Biochemist: Which surface of the target, an ASCH domain-containing protein from Paracoccaceae, does this antibody Fv cover?

The target sequence: MMVAYSFQRQFIEPIQMGIRDPFADGAKLQTIRAHRKRHARAGEMLQLYCGMRTKNCMKIVPDQECEDVFNIRFEVAKSAIKDIYIGLSEPCFELPKINEFAQADGFADADAMRDFWLASHGEGLFEGVLIKWFPEEHVAARTARALAA

The starting Fv: VH: DVQLQESGPSLVKPSQTLSLTCSVTGDSITSGNWSWIRKFPGNRLEYMGFVQSDGSANYNPSLKSRISITRDTSKNQYYLDLNSVTTEDTATYYCANGLLRYWGQGTLVTVSA VL: DIVLTQSPATLSVTPGNSVSLSCRASQSVYYRLHWYQQKSHESPRLLIKYTLLLESGIPSRFSGSGSGTDFTLSINSVETEDFGMYFCQQSYEYPKTFGGGTKLEIK

This is the structural model for those sequences.
Amino acid sequence: MMVAYSFQRQFIEPIQMGIRDPFADGAKLQTIRAHRKRHARAGEMLQLYCGMRTKNCMKIVPDQECEDVFNIRFEVAKSAIKDIYIGLSEPCFELPKINEFAQADGFADADAMRDFWLASHGEGLFEGVLIKWFPEEHVAARTARALAA
Amino acid sequence: DVQLQESGPSLVKPSQTLSLTCSVTGDSITSGNWSWIRKFPGNRLEYMGFVQSDGSANYNPSLKSRISITRDTSKNQYYLDLNSVTTEDTATYYCANGLLRYWGQGTLVTVSA
Amino acid sequence: DIVLTQSPATLSVTPGNSVSLSCRASQSVYYRLHWYQQKSHESPRLLIKYTLLLESGIPSRFSGSGSGTDFTLSINSVETEDFGMYFCQQSYEYPKTFGGGTKLEIK
């Protein structure tokens, strides 16, 4: 059994870039979802669609193996996304790491991620899962490429 | 952390079913996919298939008519059954997680009359 | 299935020297190419994942490069513990496939 996730059209190219070159700027390597009956687990195959429940449903990329899944929670405020906890109850990211996290999720920076979440969920606490199809955060992946060059 | 251990017979006669067990500790087999891989004499590795978190399995097409991978979540074990073996199935058999990061130590199975 | 061709089949090296091992794919696997080491009587050990990423606990003398169809595993200043078999593996397309291996042996 595979697990399917639907994405807005703006994420088609970032997801495709994540397959072609996961180390490039603009590569989307993960998604954040609300809790539901069943989410992917590490090692399972992910089906990534745009328009999944519409006539215009399209598979964005070939099925991807899920690298990791974590519980995640954070506060959505008008000023920022803050107090991000991934997995165990660990401290939040400092500001530079929050921008790196947002970029791996397909946003330009933390402010763009905040605007998206405000528009879609409003202010308040969000709890859900972080699903990754690549093992490293966006900046760490770019650093690894620079060192290999 | 995650540990996998193969067990089963080391000798199987041609035409019989090769049956192996993988015992998993440090993680639940309901979490992710769990794989079987074999290594032939001459160092060729073949990915055989995997069982998913929901108990369904996927098999290498080269083995599809002969292979079955199942699990027992109460024992945290998963299993390989390979039917109608020949001497060409002689190999070291490994269990591994779906991402092939964690491997068992391997068990040599010889198929001979 | 995607065929991975490793060369050379055997590579003899004196400890302290550096080596490069080649893996070529029959079609693009982008960056979804991984490297494993297997010493005698041991199970495979993941060295490099996604072409470039060093697995935790692996010495920094190991590195990977390439993309698409042509990949290289490099070992700077080979140590005696490095002798054994090396396999590449692709995870772009099901089923996962392995290269035929390169044996790294002492000269």

Structural biologist: It covers the strands around G43 and E65, the loop around P22, and a stretch near the C-terminus. Binder residues carry H: or L: and are numbered sequentially along each chain, while unprefixed residues are the target's. Every structure and effect on binding here is computed, not measured. The baseline is the best design so far.

Biochemist: Which way does binding move with L:S91P/L:Y92D?

Structural biologist: Downward, in the prediction. Neither CDR-L3 position has much direct contact, though L:Y92 grazes I19 and P62, which aspartate does not. Elsewhere, L:Y50 loses its hydrogen bond to E67. Proline may reshape the loop, and aspartate may be unwelcome near acidic E65, but their effects can't be separated.

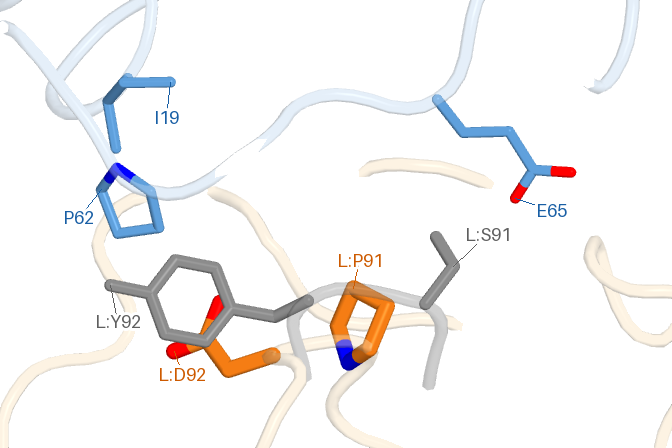
L:S91P/L:Y92D near I19, P62 and E65, with old side chains gray, new ones orange and target residues blue. Here and below, any dashes link polar atoms that lie close in one sampled model; the text follows the consensus of the predictions, so the two can differ.

Biochemist: Describe the change in predicted affinity from H:L99W/L:Y30D.

Structural biologist: It falls steeply, and no reliable pose emerges. In the baseline, H:L99 in CDR-H3 lies against E65 and E67, and L:Y30 in CDR-L1 against R20. Tryptophan may be too bulky, or aspartate too small to replace the ring.

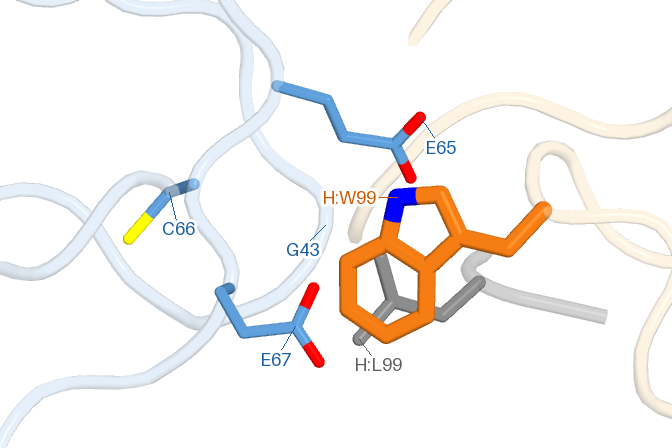
H:L99W beside G43, E65, C66 and E67.

Biochemist: Could L:Y30L/L:L53V strengthen binding?

Structural biologist: No, it is predicted to weaken it. Leucine at L:30 rests on I19 instead of R20. Valine at L:53, in CDR-L2, keeps F23, F134 and P135 and adds E137, while L:K49 gains a salt bridge to E67. Those extra contacts evidently don't make up for the smaller side chains.

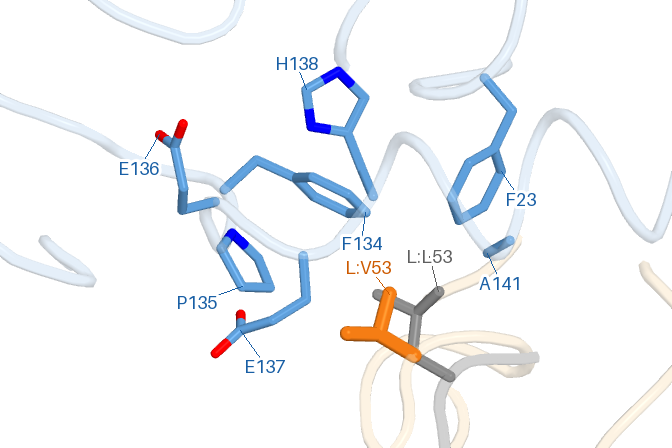
L:L53V among target residues including F23, F134, P135 and E137.

Biochemist: Where does H:Q52W/L:Y31R take binding?

Structural biologist: Far downward in the prediction, with no trustworthy pose. H:Q52 in CDR-H2 normally lies against M1 and hydrogen-bonds to its backbone. L:Y31 in CDR-L1 covers D21, P22 and F23 and hydrogen-bonds to R145. Arginine there would face another positive charge, and tryptophan could crowd M1, so either swap might be responsible.

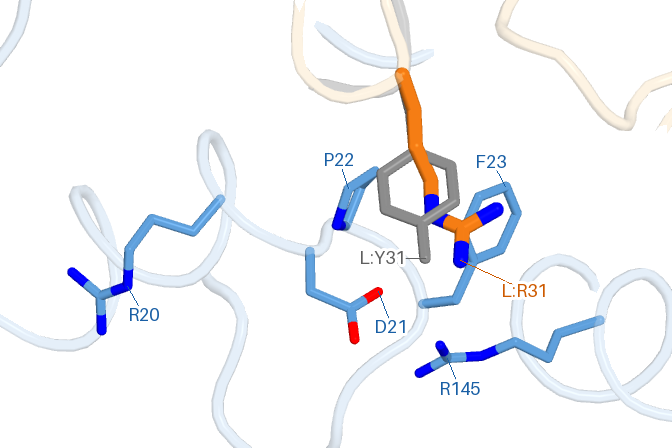
L:Y31R near R20, D21, P22, F23 and R145, with the variant laid onto the baseline's pose.

Biochemist: What happens to predicted affinity with H:N33F/L:Y30H?

Structural biologist: It falls. H:N33 in CDR-H1 hydrogen-bonds to the backbone of G43. Phenylalanine spreads across G43, E44, M45 and E65, but can bond to G43 only through its own backbone. Histidine at L:30 touches I19 and R20 and bonds to the R20 backbone, while the L:Y50 bond to E67 disappears. Lost polar contacts may outweigh the added packing.

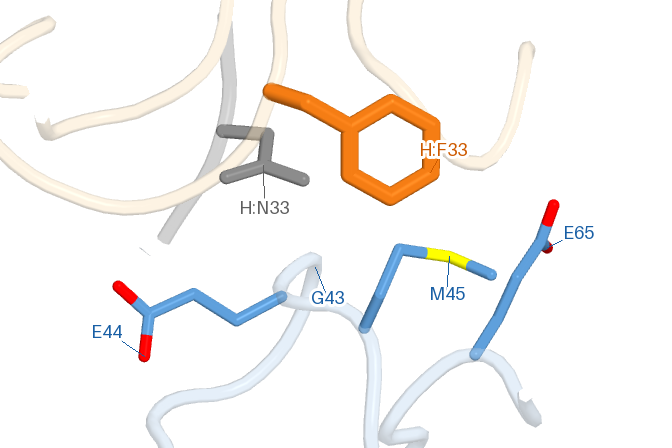
H:N33F against G43, E44, M45 and E65.

Biochemist: Might L:Y31S boost binding?

Structural biologist: No, predicted binding drops sharply, and the pose becomes uncertain. Serine keeps a hydroxyl, but is probably too short to reach R145 and has no ring to lay over D21, P22 and F23. This lone swap points to the tyrosine as an anchor.

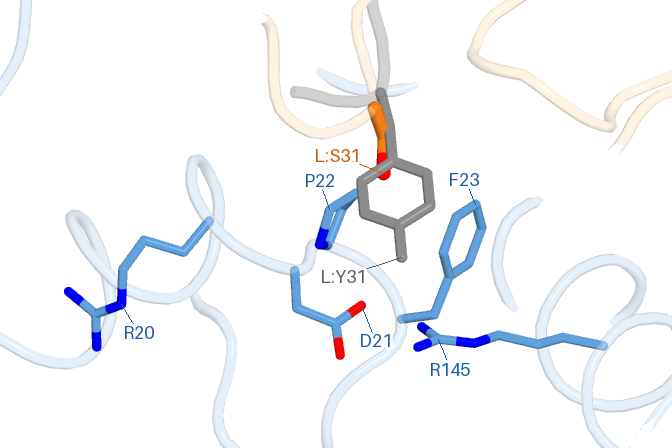
L:Y31S beside R20, D21, P22, F23 and R145.

Biochemist: In which direction does H:S53G/L:L52N shift binding?

Structural biologist: Steeply downward, by the model. Glycine removes the hydroxyl that H:S53 in CDR-H2 offers to E44. Asparagine at L:52 in CDR-L2 still touches F23 but gives up leucine's packing on R145, and L:Y31 loses its bond to that arginine too. Leucine may help hold R145 in place, although the glycine could share the blame.

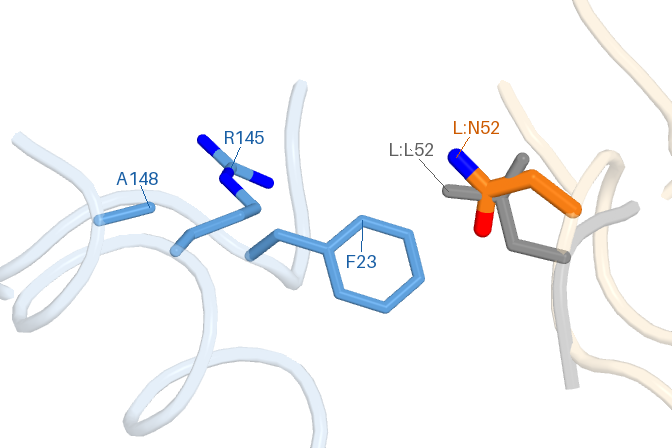
L:L52N near F23, R145 and A148.

Biochemist: How does predicted affinity respond to L:K96N?

Structural biologist: It falls a long way. L:K96 in CDR-L3 forms a salt bridge with E65, whereas the shorter, neutral asparagine makes no lasting contact. The L:Y50 bond to E67 also goes, though L:Y92 settles against I19. This acidic strand appears to need a positive partner with reach.

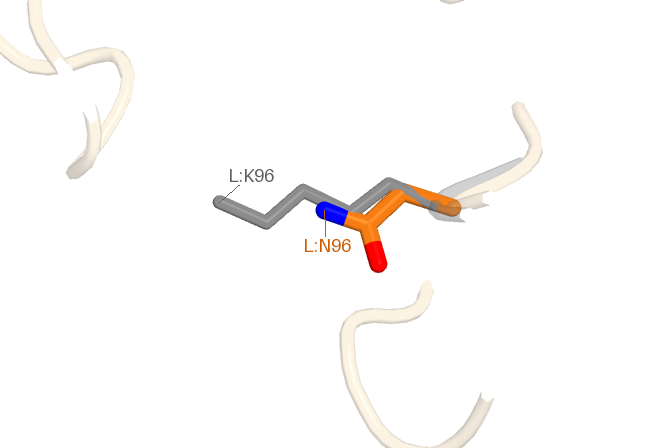
L:K96N with the old binder laid onto the new pose, and no target residue close enough to draw.

Biochemist: Could H:S56N tighten binding?

Structural biologist: No, predicted binding stays about level. This CDR-H2 serine only brushes M1, and asparagine finds no regular partner, so the position seems peripheral. The salt bridge from H:R101 to E67 drops out, and the contacts don't explain why that costs so little. The baseline keeps serine.

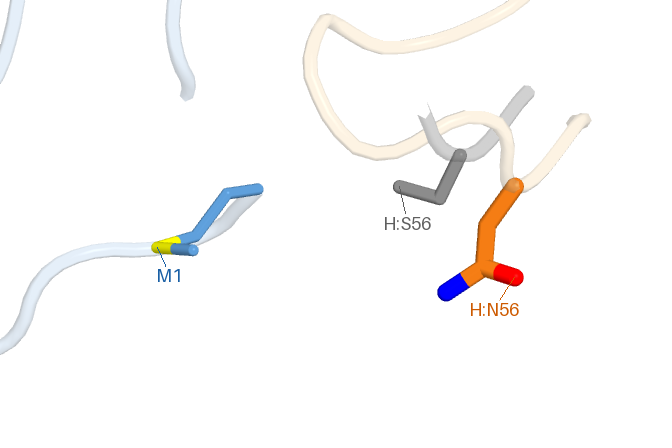
H:S56N near M1.

Biochemist: Which way does binding go with H:S31A?

Structural biologist: Nowhere; the prediction is essentially flat. Serine and alanine at this CDR-H1 position both just graze R41, so the hydroxyl seems to contribute little. The swap is not kept.

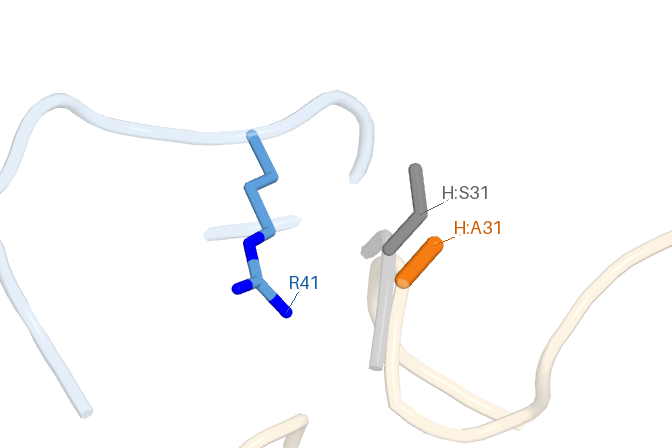
H:S31A near R41.

Biochemist: Describe the effect of L:L53V alone on predicted affinity.

Structural biologist: It falls. Valine keeps F23 and F134 and touches E137, but here it loses P135. Since the earlier variant with this valine kept P135 and also declined, that contact may not be the whole story. Leucine's extra length probably fills this hydrophobic patch better.

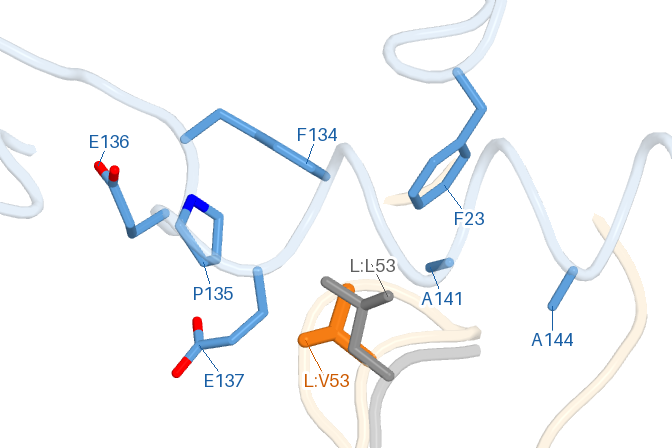
L:L53V among target residues including F23, F134, P135 and E137.

Biochemist: Might H:S53Y/H:G98K improve binding?

Structural biologist: Yes, it is predicted to, and this variant becomes the baseline. Tyrosine trades serine's bond to E44 for packing against R38, R41 and E44, plus a hydrogen bond to R38. In CDR-H3, H:G98 scarcely touches E65, whereas lysine forms a salt bridge with it, lies against G43 and bonds to the G43 backbone. H:D54 slips off M1. A ring against long side chains and a positive charge beside glutamate both make sense, so neither gets sole credit.

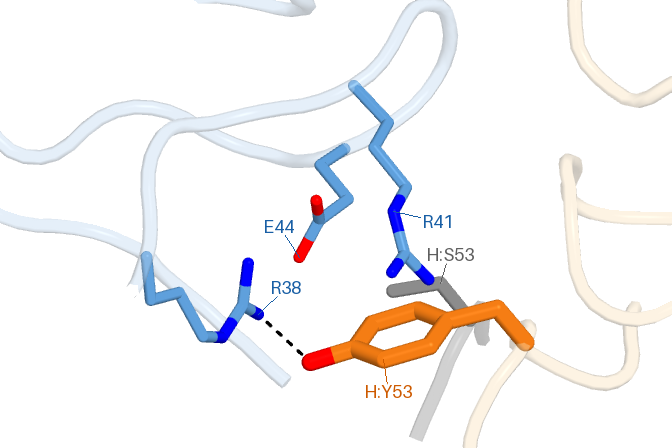
H:S53Y against R38, R41 and E44.

Biochemist: Where does binding head with H:N33Y/L:R32D?

Structural biologist: Sharply downward in the model, which finds no dependable pose. In the new baseline, H:N33 only skims A42, G43 and E44, and L:R32 in CDR-L1 hydrogen-bonds to Q64. Tyrosine may crowd that strand, while aspartate shortens the partner of Q64 and reverses its charge near an acidic surface. Either could do the damage.

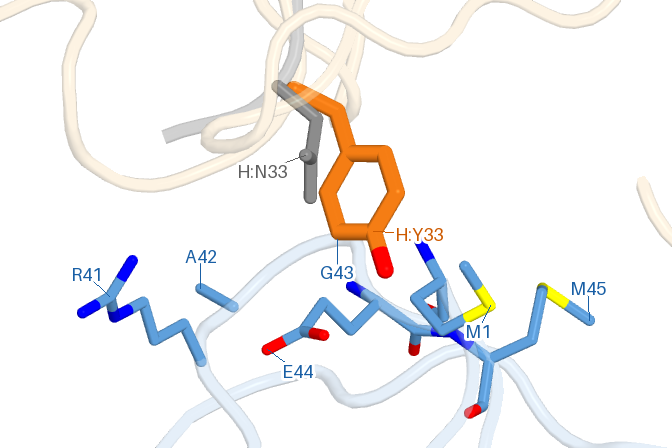
H:N33Y near M1 and the stretch from R41 to M45, with the variant laid onto the baseline's pose.

Biochemist: What does H:N33Q do to predicted affinity?

Structural biologist: It rises, and the swap joins the baseline. Glutamine restores the hydrogen bond to the G43 backbone that asparagine makes in the starting design but lacks after H:S53Y/H:G98K. One more methylene plausibly supplies the reach without a ring's bulk. Meanwhile, H:Y53 leaves R38 and bonds to the A42 backbone, and H:D54 returns to M1.

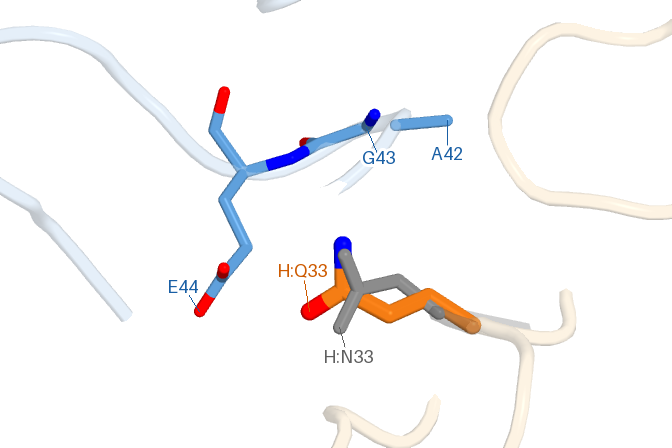
H:N33Q beside A42, G43 and E44.

Biochemist: Could L:Y31L enhance binding?

Structural biologist: No, predicted binding falls heavily, and no convincing pose remains. The tyrosine now covers R20 through F23 and still bonds to R145. Leucine is hydrophobic but has neither the flat face nor the hydroxyl. Taken with the serine result, this suggests that the site needs a ring, perhaps with its polar tip.

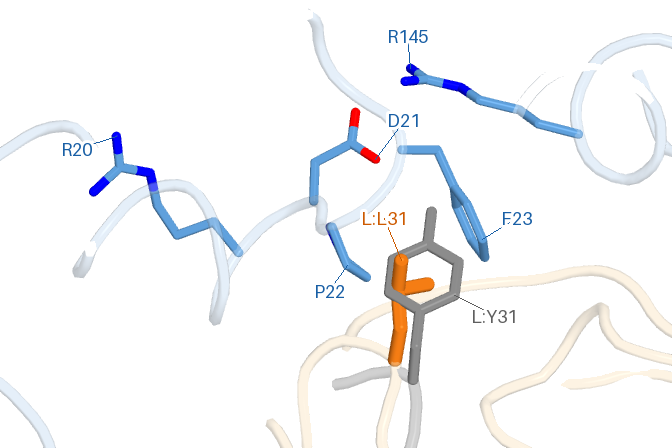
L:Y31L beside R20, D21, P22, F23 and R145.

Biochemist: Which way does H:L99R/L:Y30L move binding?

Structural biologist: Far downward, as modelled. Arginine gives up leucine's contact with G43 and forms salt bridges to E65 and E67, but H:R101 and L:Y50 both lose their bonds to E67. It may simply compete for glutamates that already have partners. Leucine at L:30 keeps I19 but loses R20, and H:Q52 no longer packs against M1, so the decline can't be pinned on one swap.

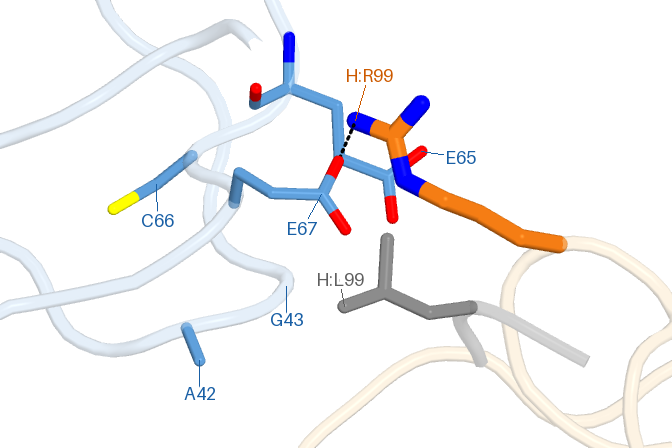
H:L99R near A42, G43, E65, C66 and E67.

Biochemist: Which design comes out best overall?

Structural biologist: The one carrying H:N33Q/H:S53Y/H:G98K, with the light chain unchanged. Its predicted binding is far better than the starting design's, and its modelled interface is confident.

Its sequence: VH: DVQLQESGPSLVKPSQTLSLTCSVTGDSITSGQWSWIRKFPGNRLEYMGFVQYDGSANYNPSLKSRISITRDTSKNQYYLDLNSVTTEDTATYYCANKLLRYWGQGTLVTVSA VL: DIVLTQSPATLSVTPGNSVSLSCRASQSVYYRLHWYQQKSHESPRLLIKYTLLLESGIPSRFSGSGSGTDFTLSINSVETEDFGMYFCQQSYEYPKTFGGGTKLEIK

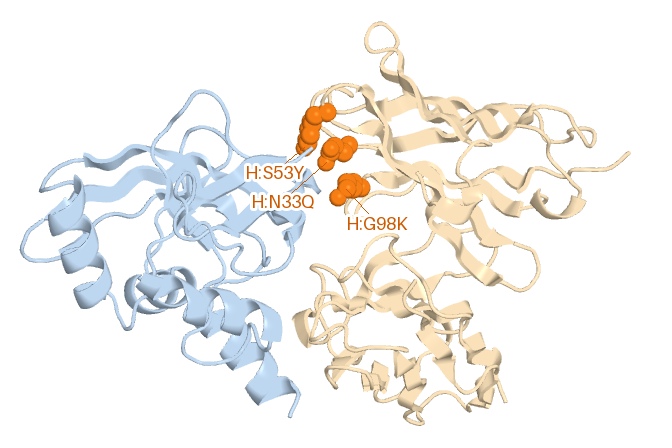
The whole final complex, with the target pale blue, the binder pale orange and side chains that differ from the start as orange spheres.

Biochemist: So what does this target want from a binder?

Structural biologist: The predictions favor long, positive side chains at the acidic strand: H:K98 and L:K96 for E65, and H:R101 for E67, helped by a hydrogen bond from L:Y50. The exposed backbone at A42 and G43 suits donors that can reach it, namely H:Q33, H:K98 and H:Y53, whose ring also lies against R41 and E44. Across the interface, they favor tyrosine at L:31, covering R20 through F23 and bonding to R145, and leucine at L:53 against F23 and F134. H:31 and H:56 tolerate the small changes tried.

The clearest things to avoid are replacing the L:Y31 ring, shortening L:L53 and removing the L:K96 charge. Paired swaps argue less firmly for keeping L:Y30, L:R32, L:L52 and H:Q52, and against a ring at H:33 or tryptophan or arginine at H:99. Added contacts are no guarantee of better predicted binding, especially when existing hydrogen bonds and salt bridges give way.